Q: The target is a Pseudomonas thioesterase, or possibly one domain of it, and the binder is a nanobody.

Target sequence: MDRNTFTPEQIIEASEALIHRRPIIVRRQVRWGDCDPAQVVYTPRFAEYAVAAAAFFFDDVFGKAFIARRADKSFGYPLRALSFEFEKSLTPHELFDMRVEVSAIRSRTFELTITGLRLDGEVAFRCLFVPICIAVDERRALPLPAEVRTALEEYMAECTTA

Starting nanobody: QVQLVESGGGLVQPRGSLRLSCAASGFTLSDYAMSWYRQAPGKEREMVSTILGSGRPTNYSDSVKGRFTISRDNAKNTVYLHMNSLKPEDTAVYYCNAKRMLRPPWGQGTQVTVSS

Predicted complex (target, then binder):
């Protein structure tokens, strides 16, 4: 065994880790490079955090090839909307959690609510993350595939204990 | 104007039954998992039951399991709570709301009182 070889997953997870599955919770450390001179997270960086948390959600719920699906590549899931409410600052080296929940399933879109939680329990931010199903070549909205709708409903069912 | 209106509460004898209704306007209930909550005097609001947009019930609190049934009629944009074998401990204001909605539109609730 070559101890100097790393897998892509080991490299990708250097600053964040999946710590819980229902709901999906991703723990991340704030890096100095995420912060502005006032030593708080630079506002555009939060979009990257939300996209990363959503990627963990998609990988776990739909499988790693979800966005890169080859077989039925007539459709994709670009964001229709991404919005944030910020409540508390995050600072260098701080650990925080992102909890991913499904809040709505519509005909062509679904909504994730991504809550940034400081480890003391305070909310740092709330994010509404809204993918839309489109025909890639026509850029036209399509109904969510049945398999996607089913997976989202099962996730919601598995998360409703609280 | 997003709104939820609860109704169907009242005064009932122990072991009696009631059906609560939750009518939505301004948004489509079938998009959301919907829950009933209740709040007794001096207590925190607690979840009672949850139903998915598809009509599949997914959760009942232990205190109501076997006695209460949640259902929905998406054509009427309405969720129901069928309450049987009522006990004095079920006395509370009952609310419905969308599970995990960012800004949930709480209604005024409907009072259920079970005489002791």
């Amino acid at each position: 065994m070559d101890r100097n070889t790393f897998t892509p997953e080991q490299i990708i997870e250097a600053s964040e880790a999946l710590i819980h599955r229902r709901p999906i919770i991703v723990r991340r450390q704030v890096r100095w490079g995420d912060c502005d001179p006032a030593q708080v997270v630079y506002t555009p960086r939060f979009a990257e955090y939300a996209v990363a948390a959503a990627a963990f959600f998609f990988d776990d719920v739909f499988g790693k090839a979800f966005i890169a699906r080859r077989a039925d590549k007539s459709f994709g899931y670009p964001l229709r909307a991404l919005s944030f409410e910020f409540e508390k600052s995050l600072t260098p080296h701080e650990l925080f959690d992102m909890r991913v929940e499904v809040s709505a399933i519509r005909s062509r879109t679904f909504e994730l609510t991504i809550t940034g939680l400081r480890l003391d329990g305070e909310v740092a931010f709330r994010c509404l993350f809204v993918p839309i199903c489109i025909a890639v070549d026509e850029r036209r909205a399509l109904p969510l595939p049945a398999e996607v709708r089913t997976a989202l409903e099962e996730y919601m069912a598995e998360c409703t204990t609280a | 104007q997003v709104q939820l209106v609860e109704s169907g509460g009242g005064l009932v004898q122990p072991r009696g039954s009631l059906r609560l209704s939750c009518a939505a306007s301004g948004f489509t209930l079938s998009d959301y998992a919907m829950s009933w909550y209740r709040q007794a005097p001096g207590k925190e609001r607690e979840m009672v039951s949850t139903i998915l947009g598809s009509g599949r019930p997914t959760n009942y609190s232990d205190s109501v399991k076997g006695r209460f049934t949640i259902s929905r009629d998406n054509a009427k944009n309405t969720v129901y709570l069928h309450m049987n074998s009522l006990k004095p401990e079920d006395t509370a204001v009952y609310y419905c709301n969308a599970k995990r909605m960012l800004r949930p539109p709480w209604g005024q609730g409907t009072q259920v009182t079970v005489s002791s």

Where is the site?

A: It spans a helix near the target's C-terminus and neighbouring strands and loops, with many glutamates. All structures and binding changes here come from prediction, without measurement. Replacements are in the binder, numbered sequentially rather than by an antibody scheme. Each mutant builds on the working design, the best so far.

Q: Tell me whether S to R at position 30, S to R at 54, R to S at 56 and N to Y at 59 affect binding.

A: They seem to: predicted binding weakens. In CDR2, R54 gains a salt bridge to target E153 but approaches the like charge of target R149, while S56 loses the bridge to target E154. Y59 lies against target T160 and T161, yet binder L52 and T58 lose their helix packing. R30 makes no lasting contact. The losses apparently outweigh the gains.

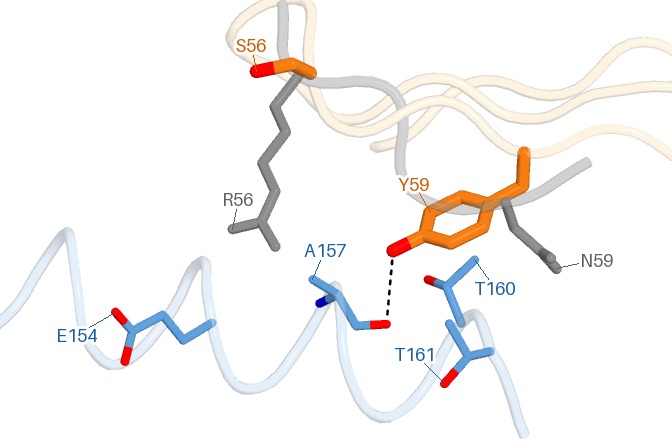
N to Y at 59 and R to S at 56 near target E154, A157, T160 and T161, with old side chains gray, new ones orange and target residues blue. Throughout, dashed lines are the polar contacts of just the one model drawn; the text goes by what most predictions agree on, which may be fewer bonds.

Q: What verdict would you give R to K at 56, P to T at 57, T to K at 58 and M to L at 101?

A: Very unfavourable; predicted binding drops sharply. With no reliable placement on the target, the new contacts are unknown. Binder T58's hydrogen bond to target T160 and R56's salt bridge are at stake, whereas P57 and M101 contribute little directly.

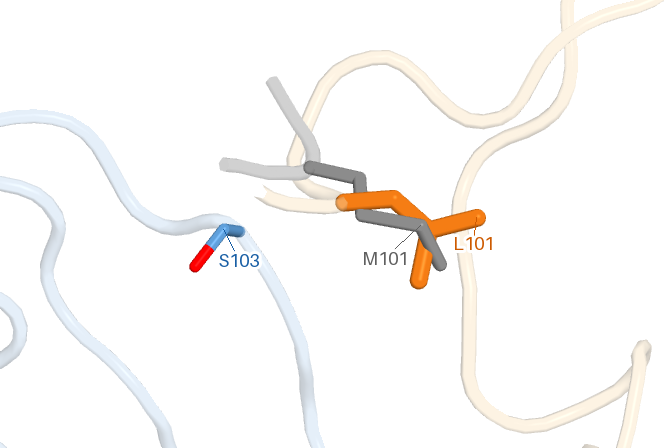
M to L at 101 near target S103, overlaid on the earlier pose.

Q: Would weaker binding be expected with S to Y at 54 and M to S at 101?

A: Yes, much weaker binding is predicted, with no dependable pose. The original residues only graze target E153 and S103 respectively, so their contacts don't explain it.

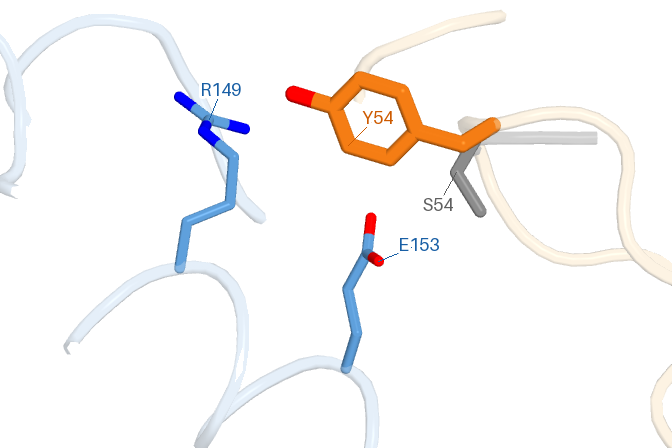
S to Y at 54 near target R149 and E153, overlaid on the earlier pose.

Q: Tell me whether S to V at 30 and R to K at 100 affect binding.

A: They seem to: predicted binding weakens, and the placement is uncertain. Binder S30 just brushes the target, but R100 in CDR3 bridges to target E101 and hydrogen-bonds to the target's C159 backbone. Lysine keeps the charge but may not reproduce that geometry.

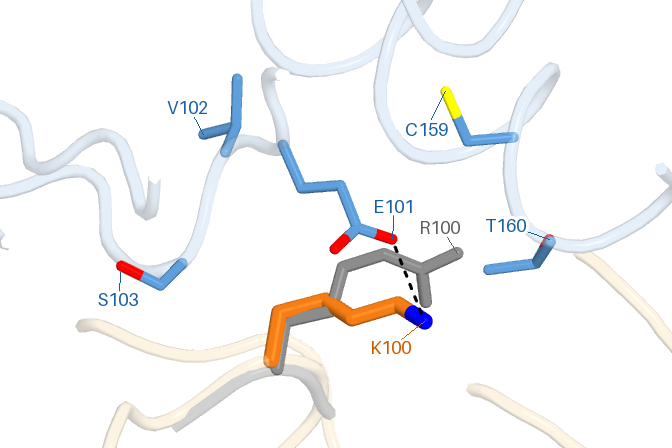
R to K at 100 near target E101, S103 and C159.

Q: Your verdict on D to N at 31, T to V at 50, S to R at 54 and L to F at 102?

A: Very unfavourable; computed binding falls steeply, with no trustworthy pose. In CDR1, asparagine lacks the charge that pairs D31 with target R106. Binder T50's packing against target T160 and L102's against target R126 could also suffer, so the cause stays open.

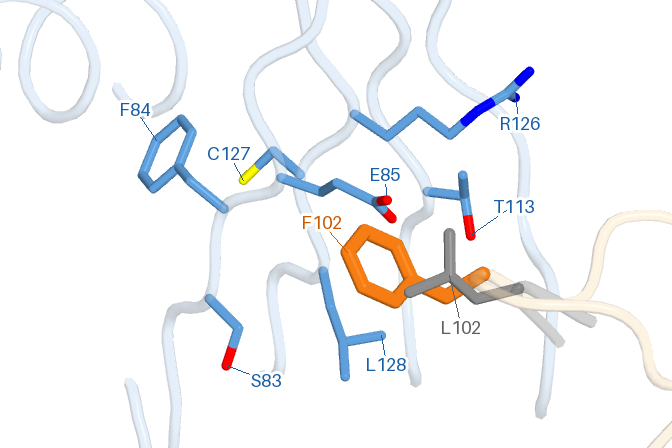
L to F at 102 near target E85, R126 and L128.

Q: Is weaker binding predicted with S to E at 54, R to P at 56, K to V at 99 and R to H at 100?

A: Yes, far weaker binding is expected, and no clear pose emerges. Three positive side chains go, two of them salt-bridge partners, and a negative one arrives where serine neighbours target E153. That plausibly suits an acidic site poorly.

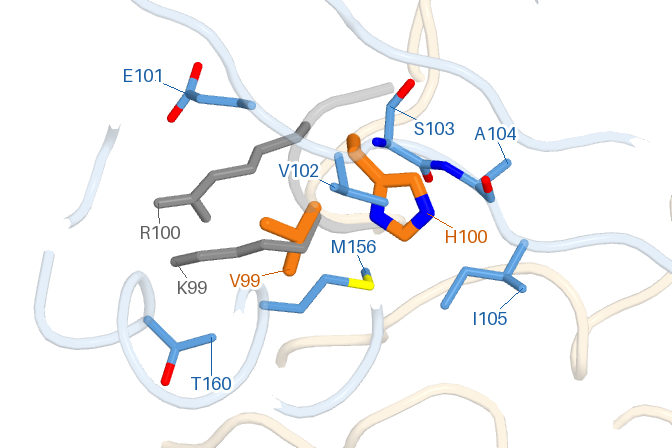
R to H at 100 and K to V at 99 near target E101, S103 and M156, overlaid on the earlier pose.

Q: Tell me whether S to N at 54 and L to W at 102 affect binding.

A: They don't appear to; predicted binding is about level. Binder N54 hydrogen-bonds to target E153, and W102 extends leucine's contact with target R126 to E85, C127 and L128. The extra contact brings no evident benefit, so the starting nanobody remains the working design.

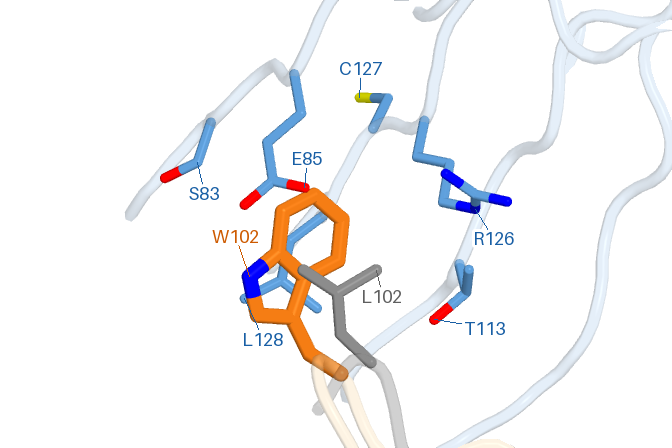
L to W at 102 near target E85, R126, C127 and L128.

Q: What verdict would you give Y to M at 32, S to N at 54, R to H at 56 and L to I at 102?

A: Very unfavourable; predicted binding plunges, without a credible pose. Binder Y32 lies against target S103 and A104 and hydrogen-bonds to target R106, which methionine would struggle to match. R56's salt bridge is also at risk. N54 is tolerated in the previous mutant, making it a less likely cause.

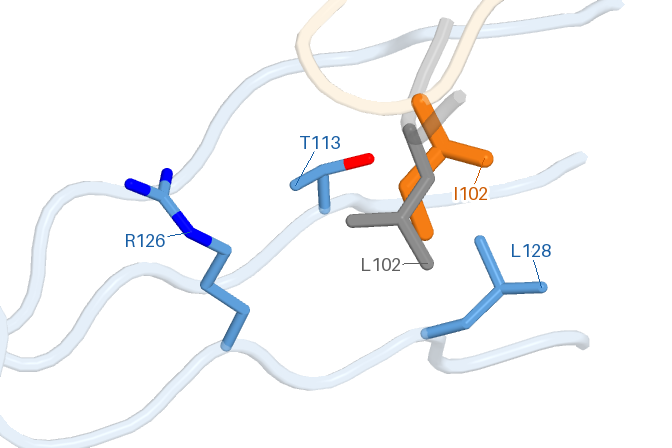
L to I at 102 near target T113, R126 and L128, overlaid on the earlier pose.

Q: Would weaker binding be expected with Y to N at 32 and R to H at 100?

A: Yes, much weaker binding is predicted, and the pose is unresolved. Both original residues touch the target strand around S103, and their shorter substitutes may leave it poorly covered.

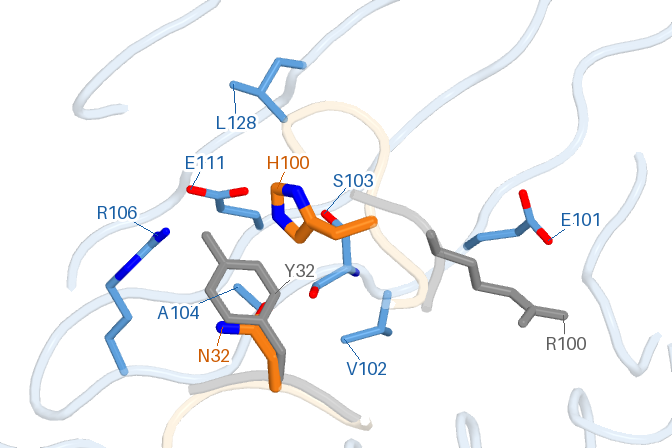
R to H at 100 and Y to N at 32 near target E101, S103 and R106, overlaid on the earlier pose.

Q: Tell me whether R to N at 100 and L to Q at 102 affect binding.

A: They seem to: predicted binding improves greatly. Binder N100 gives up the salt bridge and the bond to target C159, but stays against target E101 and S103 and hydrogen-bonds to the target's V102 backbone. A compact amide may suit that strand. Q102 only brushes target R126 and its neighbours. Neither replacement is isolated, and both enter the working design.

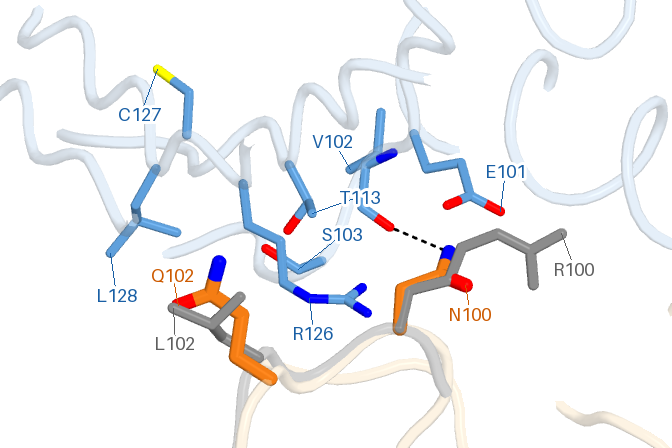
R to N at 100 and L to Q at 102 near target E101, V102, S103 and R126.

Q: Your verdict on G to R at 53 and N to G at 100?

A: Very unfavourable; predicted binding drops heavily, with no convincing placement. Glycine at 100 removes the side chain lying against the target strand, while arginine at 53 adds bulk near target E153 and may strain CDR2.

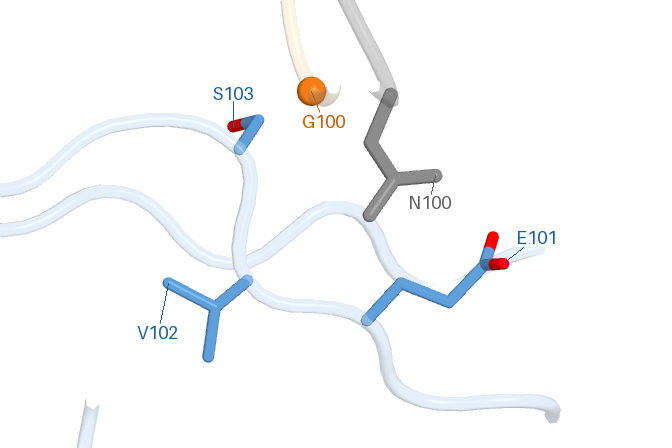
N to G at 100 near target E101, V102 and S103, overlaid on the earlier pose.

Q: Is weaker binding predicted with L to M at 52 and P to I at 57?

A: No; better binding is expected. Binder M52 keeps leucine's contact with target E153 and reaches target M156 and A157. I57 rests against target E153 and E154, where proline has no lasting contact. This nonpolar cover of the helix apparently outweighs losing R56's salt bridge and the packing of binder T50 and T58. Both replacements join the working design.

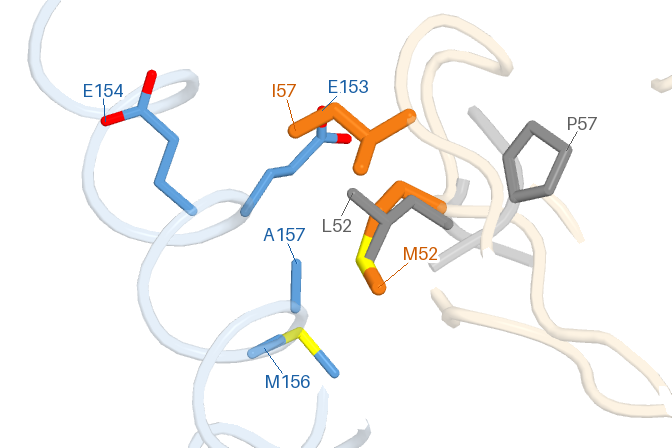
L to M at 52 and P to I at 57 near target E153, E154, M156 and A157.

Q: Tell me whether D to R at 31 and I to V at 57 affect binding.

A: They seem to: predicted binding weakens severely, leaving no reliable pose. Arginine at 31 would face target R106, likely turning attraction into repulsion. Valine also shortens the side chain covering the helix.

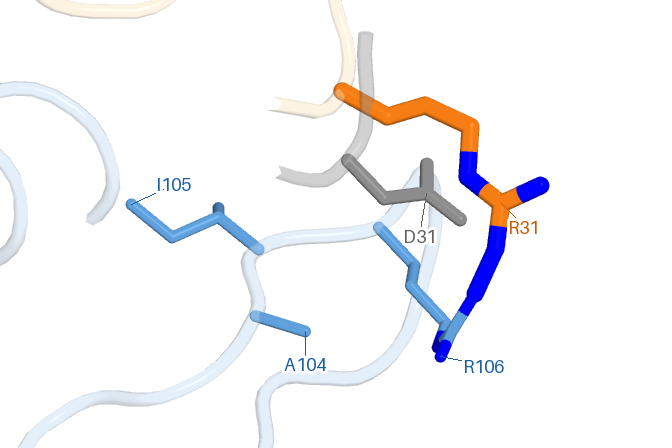
D to R at 31 near target A104, I105 and R106.

Q: What verdict would you give L to F at 29, K to V at 99, Q to R at 102 and R to K at 103?

A: Favourable; predicted binding goes up. Binder R102 takes over the salt bridge to target E85 as K103 lets go, and lies against target R126 despite their like charges. V99 keeps lysine's contact with target M156, perhaps a better nonpolar match, though binder A33 loses its own. Position 29 makes no lasting contact either way. The credit can't be divided, and all four enter the working design.

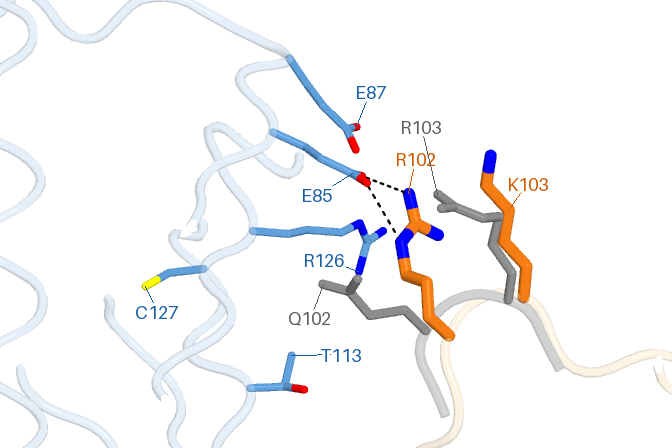
Q to R at 102 and R to K at 103 near target E85, E87 and R126.

Q: Would weaker binding be expected with M to F at 52 and N to F at 100?

A: Yes, far weaker binding is predicted, and the placement is doubtful. Rigid rings may not fit where flexible M52 follows the helix and polar N100 bonds to the target's V102 backbone.

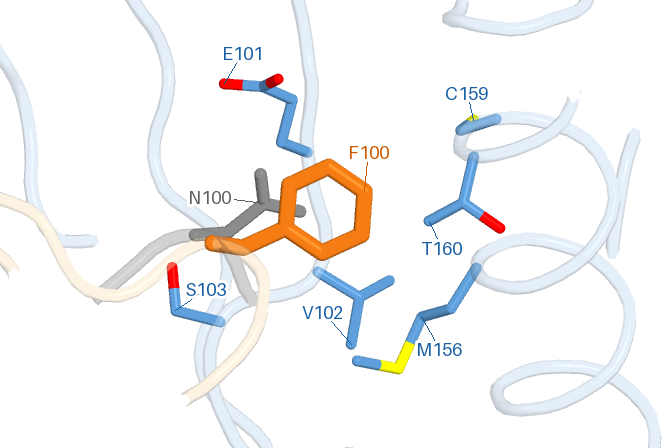
N to F at 100 near target E101, V102, S103 and M156.

Q: Which design comes out best?

A: The one carrying F29, M52, I57, V99, N100, R102 and K103. It has a confidently modelled interface and is predicted to bind far better than the start.

Final nanobody: QVQLVESGGGLVQPRGSLRLSCAASGFTFSDYAMSWYRQAPGKEREMVSTIMGSGRITNYSDSVKGRFTISRDNAKNTVYLHMNSLKPEDTAVYYCNAVNMRKPPWGQGTQVTVSS

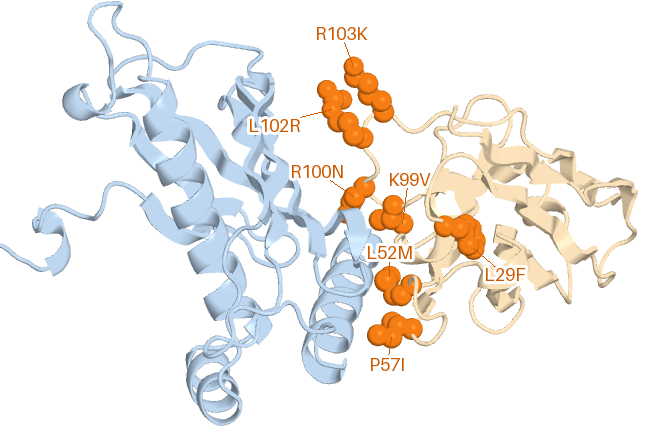
The final complex, target pale blue and binder pale orange, with side chains that differ from the start as orange spheres.

Q: What does this target want from a binder?

A: In CDR1, the predictions favour aspartate at 31, pairing with target R106 and bonding backbone to backbone with target I105, and tyrosine at 32 against target S103 and A104. Along the target helix they favour nonpolar M52, I57 and V99, with polar S54 and N59 hydrogen-bonding to target E153 and T160 respectively. In CDR3 they favour asparagine at 100 by the target's V102 backbone, and arginine at 102 reaching target E85.

They lean against losing the charge at 31 or the ring at 32, placing arginine or tyrosine at 54, and putting histidine, glycine or phenylalanine at 100. Each of these comes with other replacements, so the warnings are inferences.